# Fitting a nanobody to a Mammaliicoccus glyoxalase

A leucine on a strand of the target, a glyoxalase from Mammaliicoccus, lies where the starting nanobody's CDR1 and CDR3 loops meet. Charged residues surround it, and CDR2 reaches toward loops farther off. All structures and binding outcomes here come from computation, and none has been measured.

Target sequence: MYQLKNWDHVQLSAPKGSEDKARYFYCNQLGFKEVEKPESLRGNGGVWFNINQIDLHIGIEEEFEPLKKAHPAINVENLDDLKEHLTNEKIEFKADNRFPDANRIHLLDPFGNRLEFIEKQ

Starting nanobody: EVQLVESGGGLVQPGGSLRLSCAASGGFSGFPRLGWFRQAPGKEREFVAAIYINYGKTAYADSVKGRFTISADNSKNTAYLQMNSLKPEDTAVYYCAKRFLDDWTDWGQGTLVTVSS

Computed backbone of the complex, before any changes:
Amino acid sequence: MYQLKNWDHVQLSAPKGSEDKARYFYCNQLGFKEVEKPESLRGNGGVWFNINQIDLHIGIEEEFEPLKKAHPAINVENLDDLKEHLTNEKIEFKADNRFPDANRIHLLDPFGNRLEFIEKQ
Amino acid sequence: EVQLVESGGGLVQPGGSLRLSCAASGGFSGFPRLGWFRQAPGKEREFVAAIYINYGKTAYADSVKGRFTISADNSKNTAYLQMNSLKPEDTAVYYCAKRFLDDWTDWGQGTLVTVSS
């Protein structure tokens, strides 16, 4: 009997040559840590990140075009503190409090990938 | 927040050319896509062209395809709309805007293009 358990990771895409922009945004601005890719995969470009139980991969895509609606959502504690941090980093976001029992924001990474951060009440 | 300022409009004869500029205060950082729109008197604002700033992918309205070219120069924080083979029906106020999530935002003030004999 198989069992589905939990997300192992989420992969997003970026144009060729985007690794340093991804590091700045995800590590310096959002607090992720870069993790080492397996040696067998290093030739494909891209960069892998982790924070807590969240594994995020930025893969290189030759003719990249970000999807407009599809996106990951990350649970966050103290969303107001995150909003303050994003403001200090000059990262634009849009708040949405219409969801019952939750507050959330949406933003874009440097490549146009949509990200959601949500705090459940 | 970015401030977008259009320039380069003017009066031109049919068949002529103009190049519009859209200068972004604070540069193109923080938004992936810029678009040009136009509004003729008594009509709705309509899409003209768009570009993904970081990798140059473009899109055009059918009415301008082959005549207009959108480009961007990150070193000058400026996007351009090269308009060739202009027709009287291209007469409009031209606006640039950035794309953020589901919306076109931070619209410029507009620059008037008049194509007339």

That leucine is Leu108. Numbering runs sequentially along each chain, without an antibody numbering scheme. Each design makes swaps in the incumbent, the best nanobody so far, and is compared with it. Swapped residues always belong to the binder.

## CDR3 on the strands, CDR2 beside them

Problem: What happens when Asn54 goes to Phe in CDR2 and Phe100 to Val in CDR3?

Solution: The predicted effect is negative, and no reliable pose emerges. In the incumbent, Asn54 hydrogen-bonds to target Lys21, while Phe100 rests on target Glu92, Phe93 and Leu108. Phenylalanine cannot make that bond and valine has less reach, so either swap could be responsible.

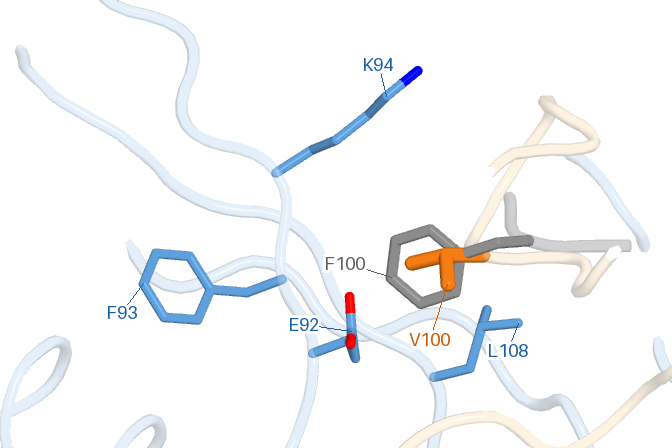
Phe100 to Val near target Glu92, Phe93 and Leu108, with the old side chain gray, the new one orange and target residues blue. Here and below, any dashes link polar atoms that lie close in one sampled model; only those that persist from model to model count as bonds in the text.

Problem: How does Tyr55 to Thr fare with Leu101 to Val?

Solution: The pair has a negative predicted effect. Tyr55 lies against target Pro15 and Phe64, and Leu101 nestles among the strand residues Lys94, His106, Leu107, Leu108 and Arg114. The shorter valine may underfill that space, though the variant's placement is too uncertain to tell.

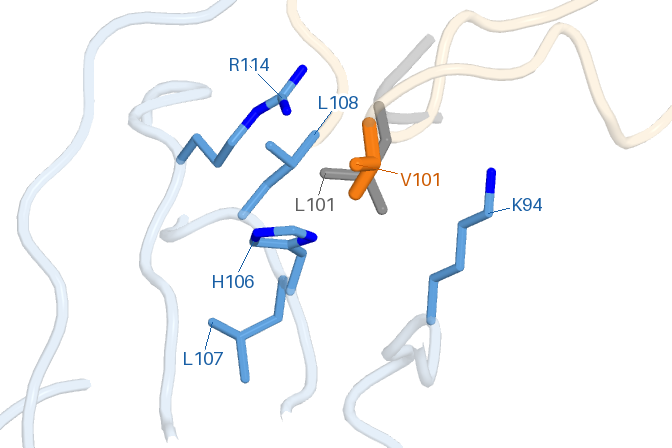
Leu101 to Val among target Lys94, His106, Leu108 and Arg114.

Problem: What if Phe100 goes to Val and Leu101 to Phe, moving the ring along by one position?

Solution: Again the predicted effect is negative, with no settled pose. Both original residues touch target Leu108, but from different surroundings. The pair stays hydrophobic, which suggests that shape matters as well as greasiness.

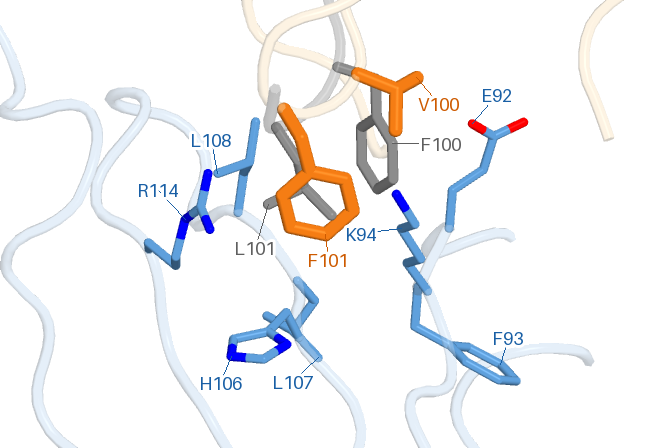
Leu101 to Phe and Phe100 to Val beside target Phe93, His106 and Leu108.

Problem: What follows from Tyr55 to Arg with Leu101 to Gly?

Solution: The predicted effect is negative, and the binder's position becomes uncertain. Arginine brings charge to the nonpolar target pair Pro15 and Phe64. Glycine removes the side chain that covers the strands and may loosen CDR3.

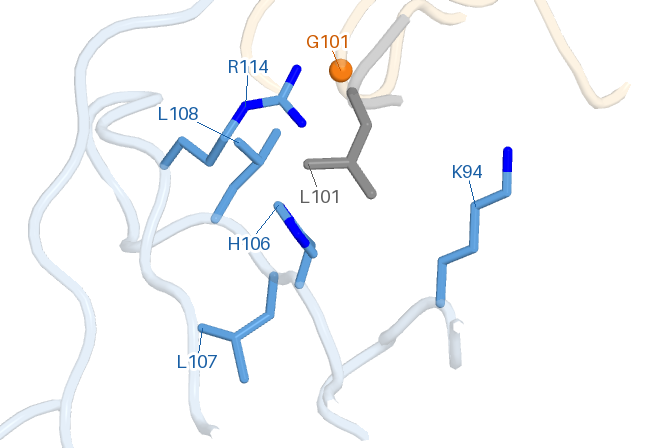
Leu101 to Gly, laid onto the earlier design's pose, near target His106, Leu108 and Arg114.

Problem: How about Tyr55 to Glu and Asp102 to Thr?

Solution: These swaps give a negative predicted effect and no trustworthy pose. Threonine cannot keep Asp102's salt bridge to target Arg114, and glutamate at 55 could sit uneasily near the target's Glu65.

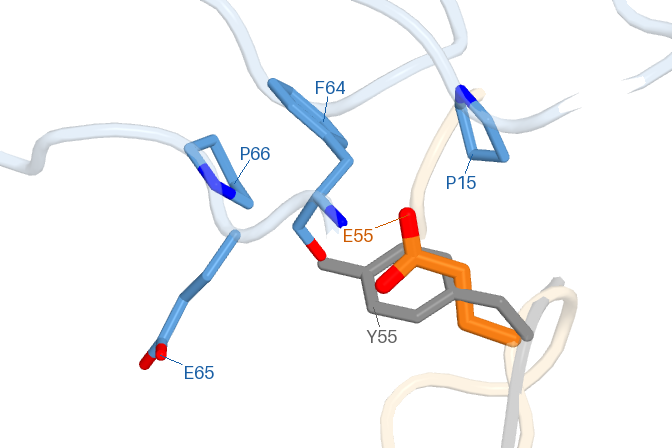
Tyr55 to Glu, laid onto the earlier design's pose, near target Pro15, Phe64 and Glu65.

Problem: What do Tyr55 to Phe, Phe100 to Leu and Asp103 to Tyr do together?

Solution: Their predicted effect is negative, and the docking is unresolved. The first two are chemically mild changes to packing residues. The third removes the charge that pairs with target Lys94, a plausible cost that this design does not isolate.

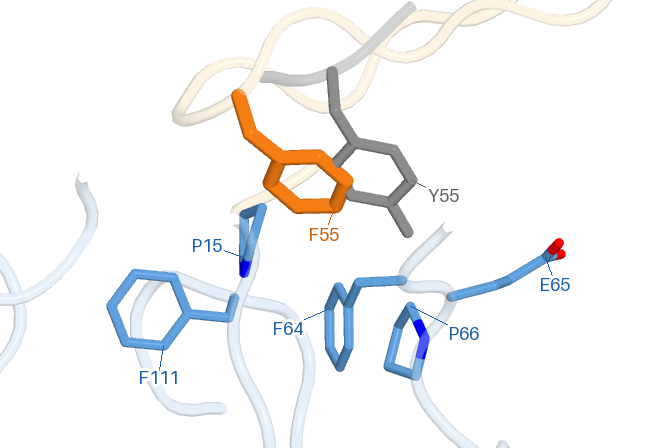
Tyr55 to Phe near target Pro15, Phe64 and Pro66.

## Around Leu108 and the Glu65 loop

Problem: What comes of Pro32 to Arg in CDR1 with Asn54 to Tyr?

Solution: A negative effect is predicted, without a dependable pose. Compact Pro32 fits against target Leu108 and Gly112, where a long, charged arginine may lack room. Tyrosine likewise adds bulk where Asn54 meets target Lys21.

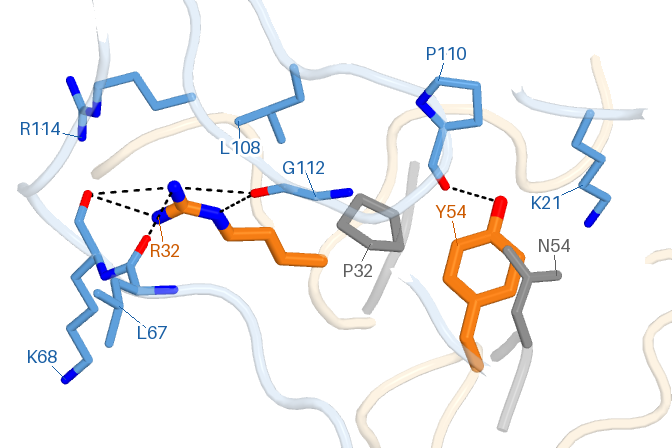
Pro32 to Arg and Asn54 to Tyr near target Lys21, Leu108 and Gly112.

Problem: How does the interface respond to Tyr52 to Asn and Phe100 to Tyr?

Solution: The predicted effect is about neutral, and the incumbent stays. Asn52 loses the old ring's packing on target Glu65 and Pro66. Tyr100 still lies on Glu92 and Leu108 and hydrogen-bonds to their backbones, but leaves Phe93. As the pose shifts, binder Arg33 meets Lys68 and Tyr55 reaches Pro66, while Pro32 slips off Leu108. Gains and losses appear to cancel.

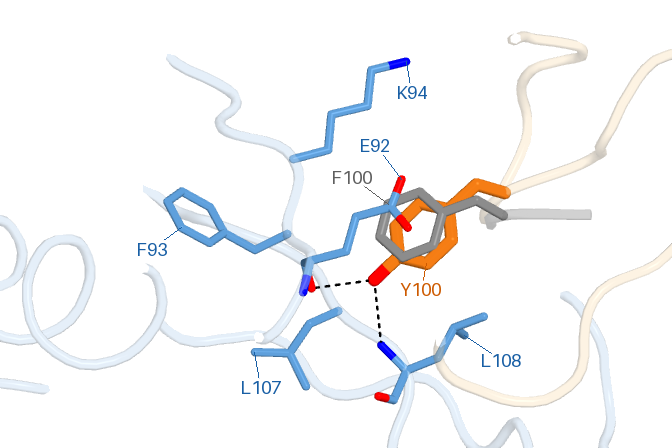
Phe100 to Tyr beside target Glu92, Phe93 and Leu108.

Problem: What about Lys57 to Gly in CDR2 with Leu101 to Phe?

Solution: The predicted effect is negative, with no clear binding arrangement. Glycine gives up Lys57's packing and salt bridge with target Glu65, and a rigid ring may fit the strands less well than leucine does.

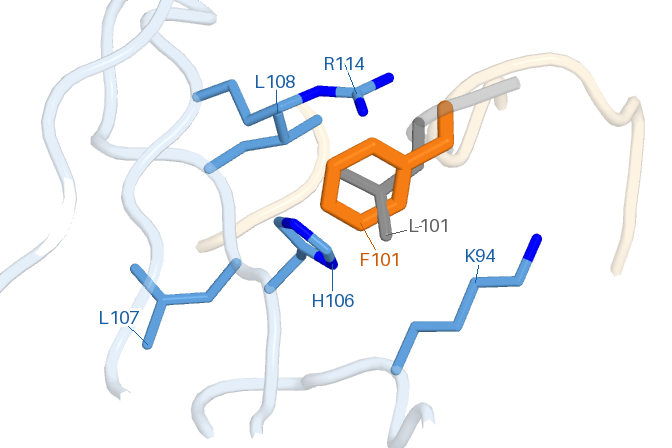
Leu101 to Phe among target Lys94, His106, Leu108 and Arg114.

Problem: What results from Lys57 to Val and, in CDR3, Lys98 to Phe?

Solution: This pair's predicted effect is negative, and its pose is unreliable. The lysines form salt bridges with target Glu65 and Glu92, respectively. Hydrophobic replacements probably leave those acids without good partners.

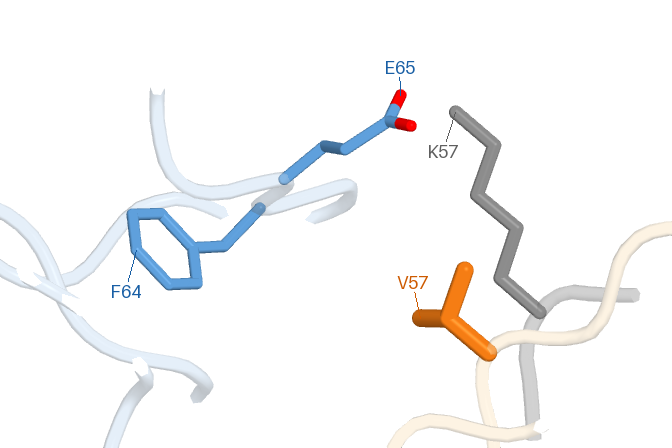
Lys57 to Val beside target Phe64 and Glu65.

Problem: How do different rings fare, with Tyr55 to His and Phe100 to Trp?

Solution: The effect is predicted to be negative, and no firm placement results. Histidine offers target Pro15 and Phe64 a more polar ring, while tryptophan may be too broad for the space between Glu92 and Leu108.

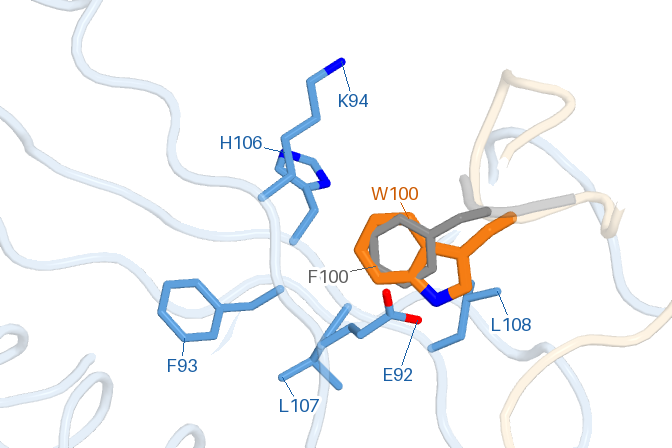
Phe100 to Trp near target Glu92, Phe93 and Leu108.

Problem: What happens with Pro32 to Trp and Asp102 to Tyr?

Solution: The predicted effect is negative, leaving the pose in doubt. Tryptophan could crowd target Leu108 and Gly112, and it lacks proline's backbone restraint. Tyrosine forfeits the salt bridge to target Arg114.

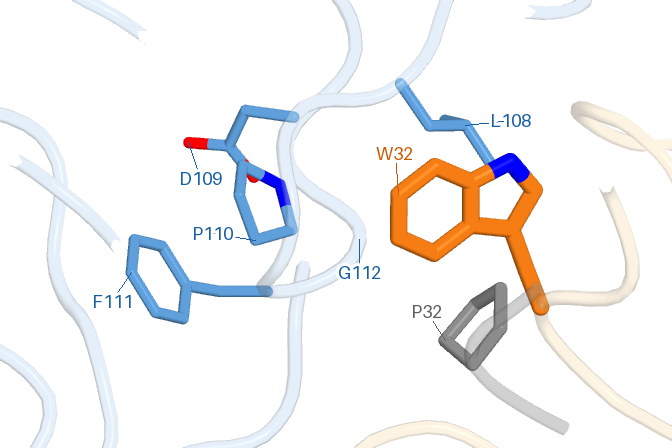
Pro32 to Trp near target Leu108, Pro110 and Gly112.

Problem: What is the result of Tyr55 to Met, Lys57 to Glu and Phe100 to Tyr?

Solution: Together they have a negative predicted effect and no convincing pose. Methionine replaces the ring on target Pro15 and Phe64, and Glu57 turns attraction to Glu65 into likely repulsion. Since Tyr100 appears in the earlier neutral design, suspicion leans toward the CDR2 swaps.

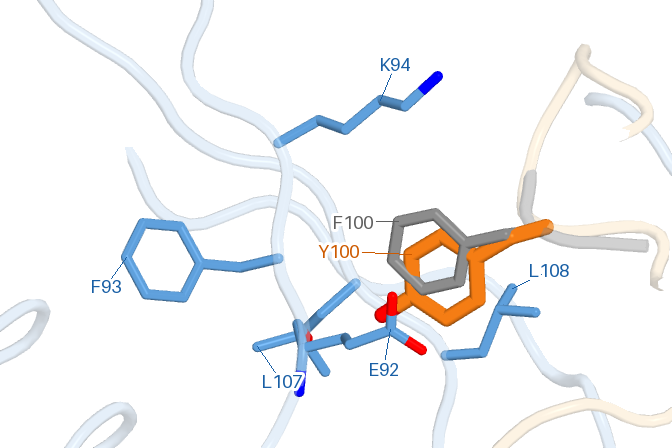
Phe100 to Tyr near target Glu92, Leu107 and Leu108.

## CDR1 and its neighbouring loops

Problem: What do Ser29 to Phe and Gly30 to Trp do in CDR1?

Solution: The predicted effect is positive, and this design becomes the incumbent. Neither old residue holds a steady contact. Trp30 now packs on target Pro110, whose nonpolar ring suits an aromatic partner, while Phe29 makes no lasting contact. Trp30 looks the likelier contributor, although the swaps are not tested apart.

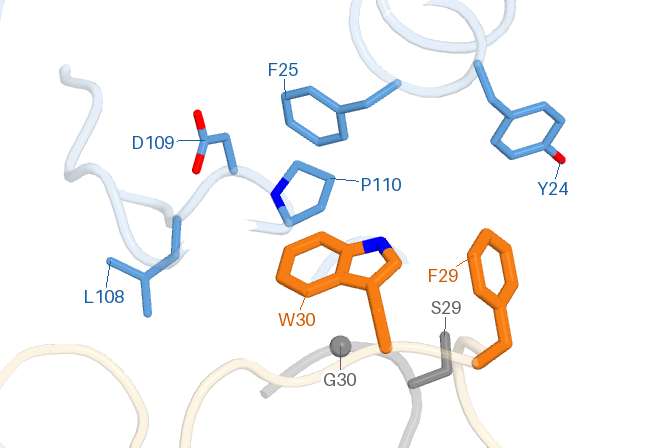
Gly30 to Trp and Ser29 to Phe near target Tyr24, Phe25 and Pro110.

Problem: How does this incumbent take Trp30 to Ser, Asn54 to Phe and Phe100 to Val?

Solution: The predicted effect is strongly negative, and the pose is no longer credible. Serine cannot cover target Pro110 as tryptophan does. The other swaps repeat the first design, giving up the hydrogen bond to Lys21 and the ring on Leu108.

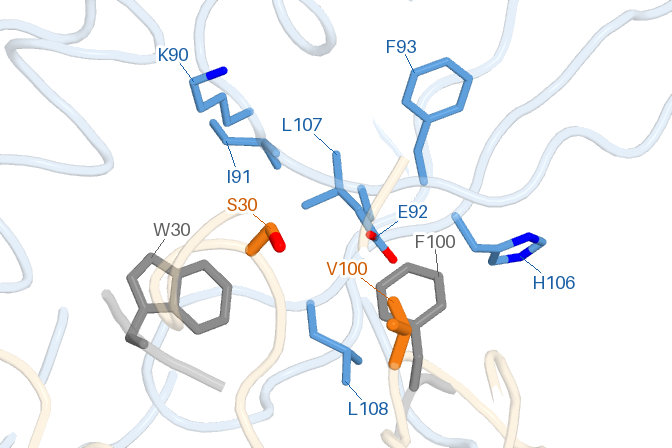
Phe100 to Val and Trp30 to Ser, with target Glu92, Phe93 and Leu108.

Problem: What follows from Asn54 to Ala and Tyr55 to Gly?

Solution: A positive effect is predicted, and both swaps are carried forward. Ala54 loses the hydrogen bond to target Lys21 and only grazes Pro15. Gly55 gives up packing on Pro15, Phe64 and Pro66. Elsewhere, binder Pro32 gains Phe111, and Arg33 forms a salt bridge with Glu65 and a hydrogen bond to the backbone of Pro66.

A smaller, more flexible CDR2 tip may let its neighbours settle closer. The original contacts at 54 and 55 are thus dispensable together, so their loss alone is a weak explanation for earlier results.

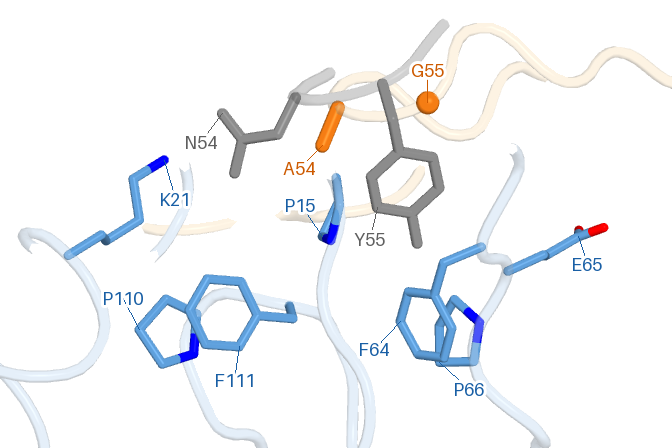
Tyr55 to Gly and Asn54 to Ala near target Pro15, Lys21 and Phe64.

Problem: What if Trp30 goes to Thr and Phe100 to Val?

Solution: The pair has a large negative predicted effect, with no secure pose. Trp30 by now touches target Lys21 as well as Pro110, and Phe100 covers Glu92, Phe93 and Leu108. Short, branched side chains probably cannot span either patch.

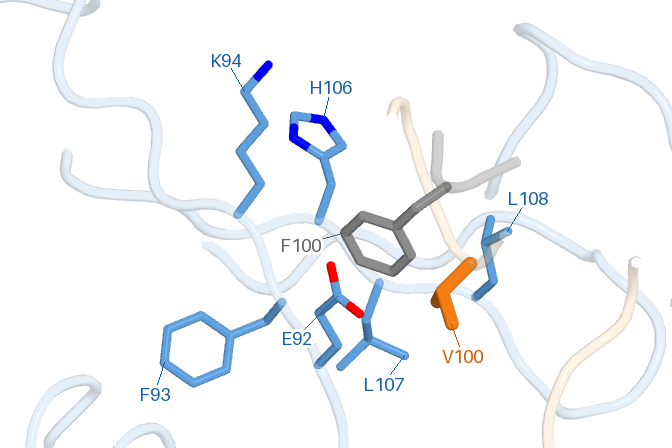
Phe100 to Val beside target Glu92, Phe93 and Leu108.

Problem: What do Phe31 to Ile in CDR1, Thr58 to Ala in CDR2 and Arg99 to Glu in CDR3 bring?

Solution: Their predicted effect is strongly positive, making a new incumbent. None of the old residues touches the target steadily, nor do Ile31 and Ala58. Glu99, however, forms a salt bridge with target Lys68, which arginine would tend to repel.

Binder Phe28 also gains packing on Lys90 and Glu92, and Phe29 makes a backbone hydrogen bond with Lys90. Pro32 loses Phe111, and Arg33 releases Glu65 and Pro66. The charge reversal is an attractive explanation, but Ile31 could be reshaping CDR1, so credit stays with the group.

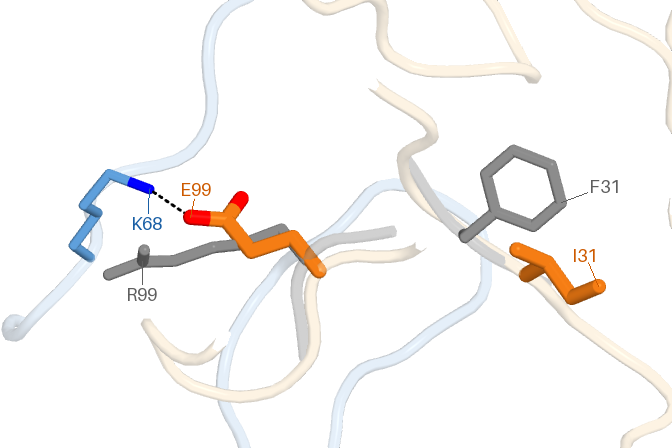
Arg99 to Glu and Phe31 to Ile, with target Lys68.

Problem: What comes of Pro32 to Gly, Tyr52 to Asn and Phe100 to Tyr?

Solution: The predicted effect is sharply negative, and the binder finds no stable placement. In the incumbent, Pro32 lies on target Leu108 and Pro110, Tyr52 on Pro66, and Phe100 on Glu92, Phe93, Leu107 and Leu108. The swaps at 52 and 100 are about neutral in the starting design, which points toward losing proline's packing and stiffness, though the background has also changed.

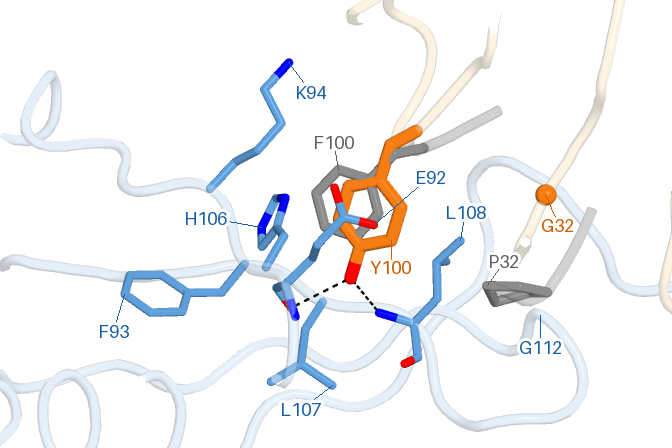
Phe100 to Tyr and Pro32 to Gly near target Phe93, Leu108 and Gly112.

## The whole interface

The best design carries Ser29 to Phe, Gly30 to Trp, Phe31 to Ile, Asn54 to Ala, Tyr55 to Gly, Thr58 to Ala and Arg99 to Glu. Its predicted effect relative to the start is strongly positive, and its interface is modelled with confidence.

Final nanobody: EVQLVESGGGLVQPGGSLRLSCAASGGFFWIPRLGWFRQAPGKEREFVAAIYIAGGKAAYADSVKGRFTISADNSKNTAYLQMNSLKPEDTAVYYCAKEFLDDWTDWGQGTLVTVSS

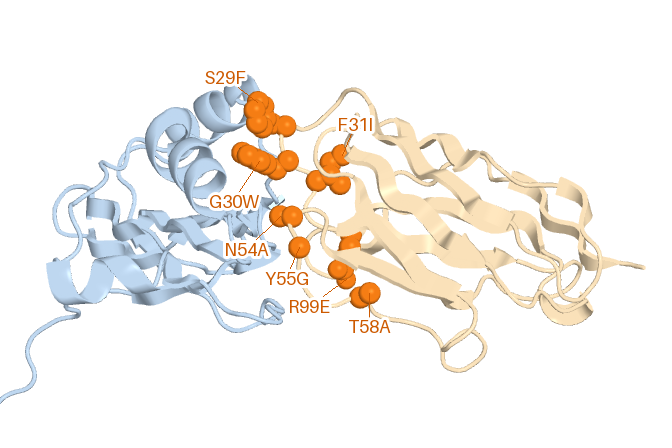
The final complex, with the target pale blue, the binder pale orange and side chains that differ from the start as orange spheres.

The predictions favor a closely fitted nonpolar centre on target Leu108, made of binder Pro32, Phe100 and Leu101. Beside it, they favor aromatic side chains in CDR1. In the final model, Trp30 packs on target Lys21, Phe25 and Pro110 and hydrogen-bonds to Gln29, while Phe29 lies on Tyr24 and Lys90.

Around that centre, they favor complementary charges: binder Lys98 for target Glu92, Glu99 for Lys68, Asp102 for Lys68 and Arg114, and Asp103 for Lys94. In CDR2, they favor small residues at 54 and 55, with Tyr52 on target Pro66 and Lys57 against Glu65.

The predictions disfavor designs that shrink Trp30, replace Pro32 or Leu101, put valine at 100, add bulk at 54 or strip away paired charges. Because the swaps always come in groups, these are preferences inferred from combinations, and no single residue is shown to be required.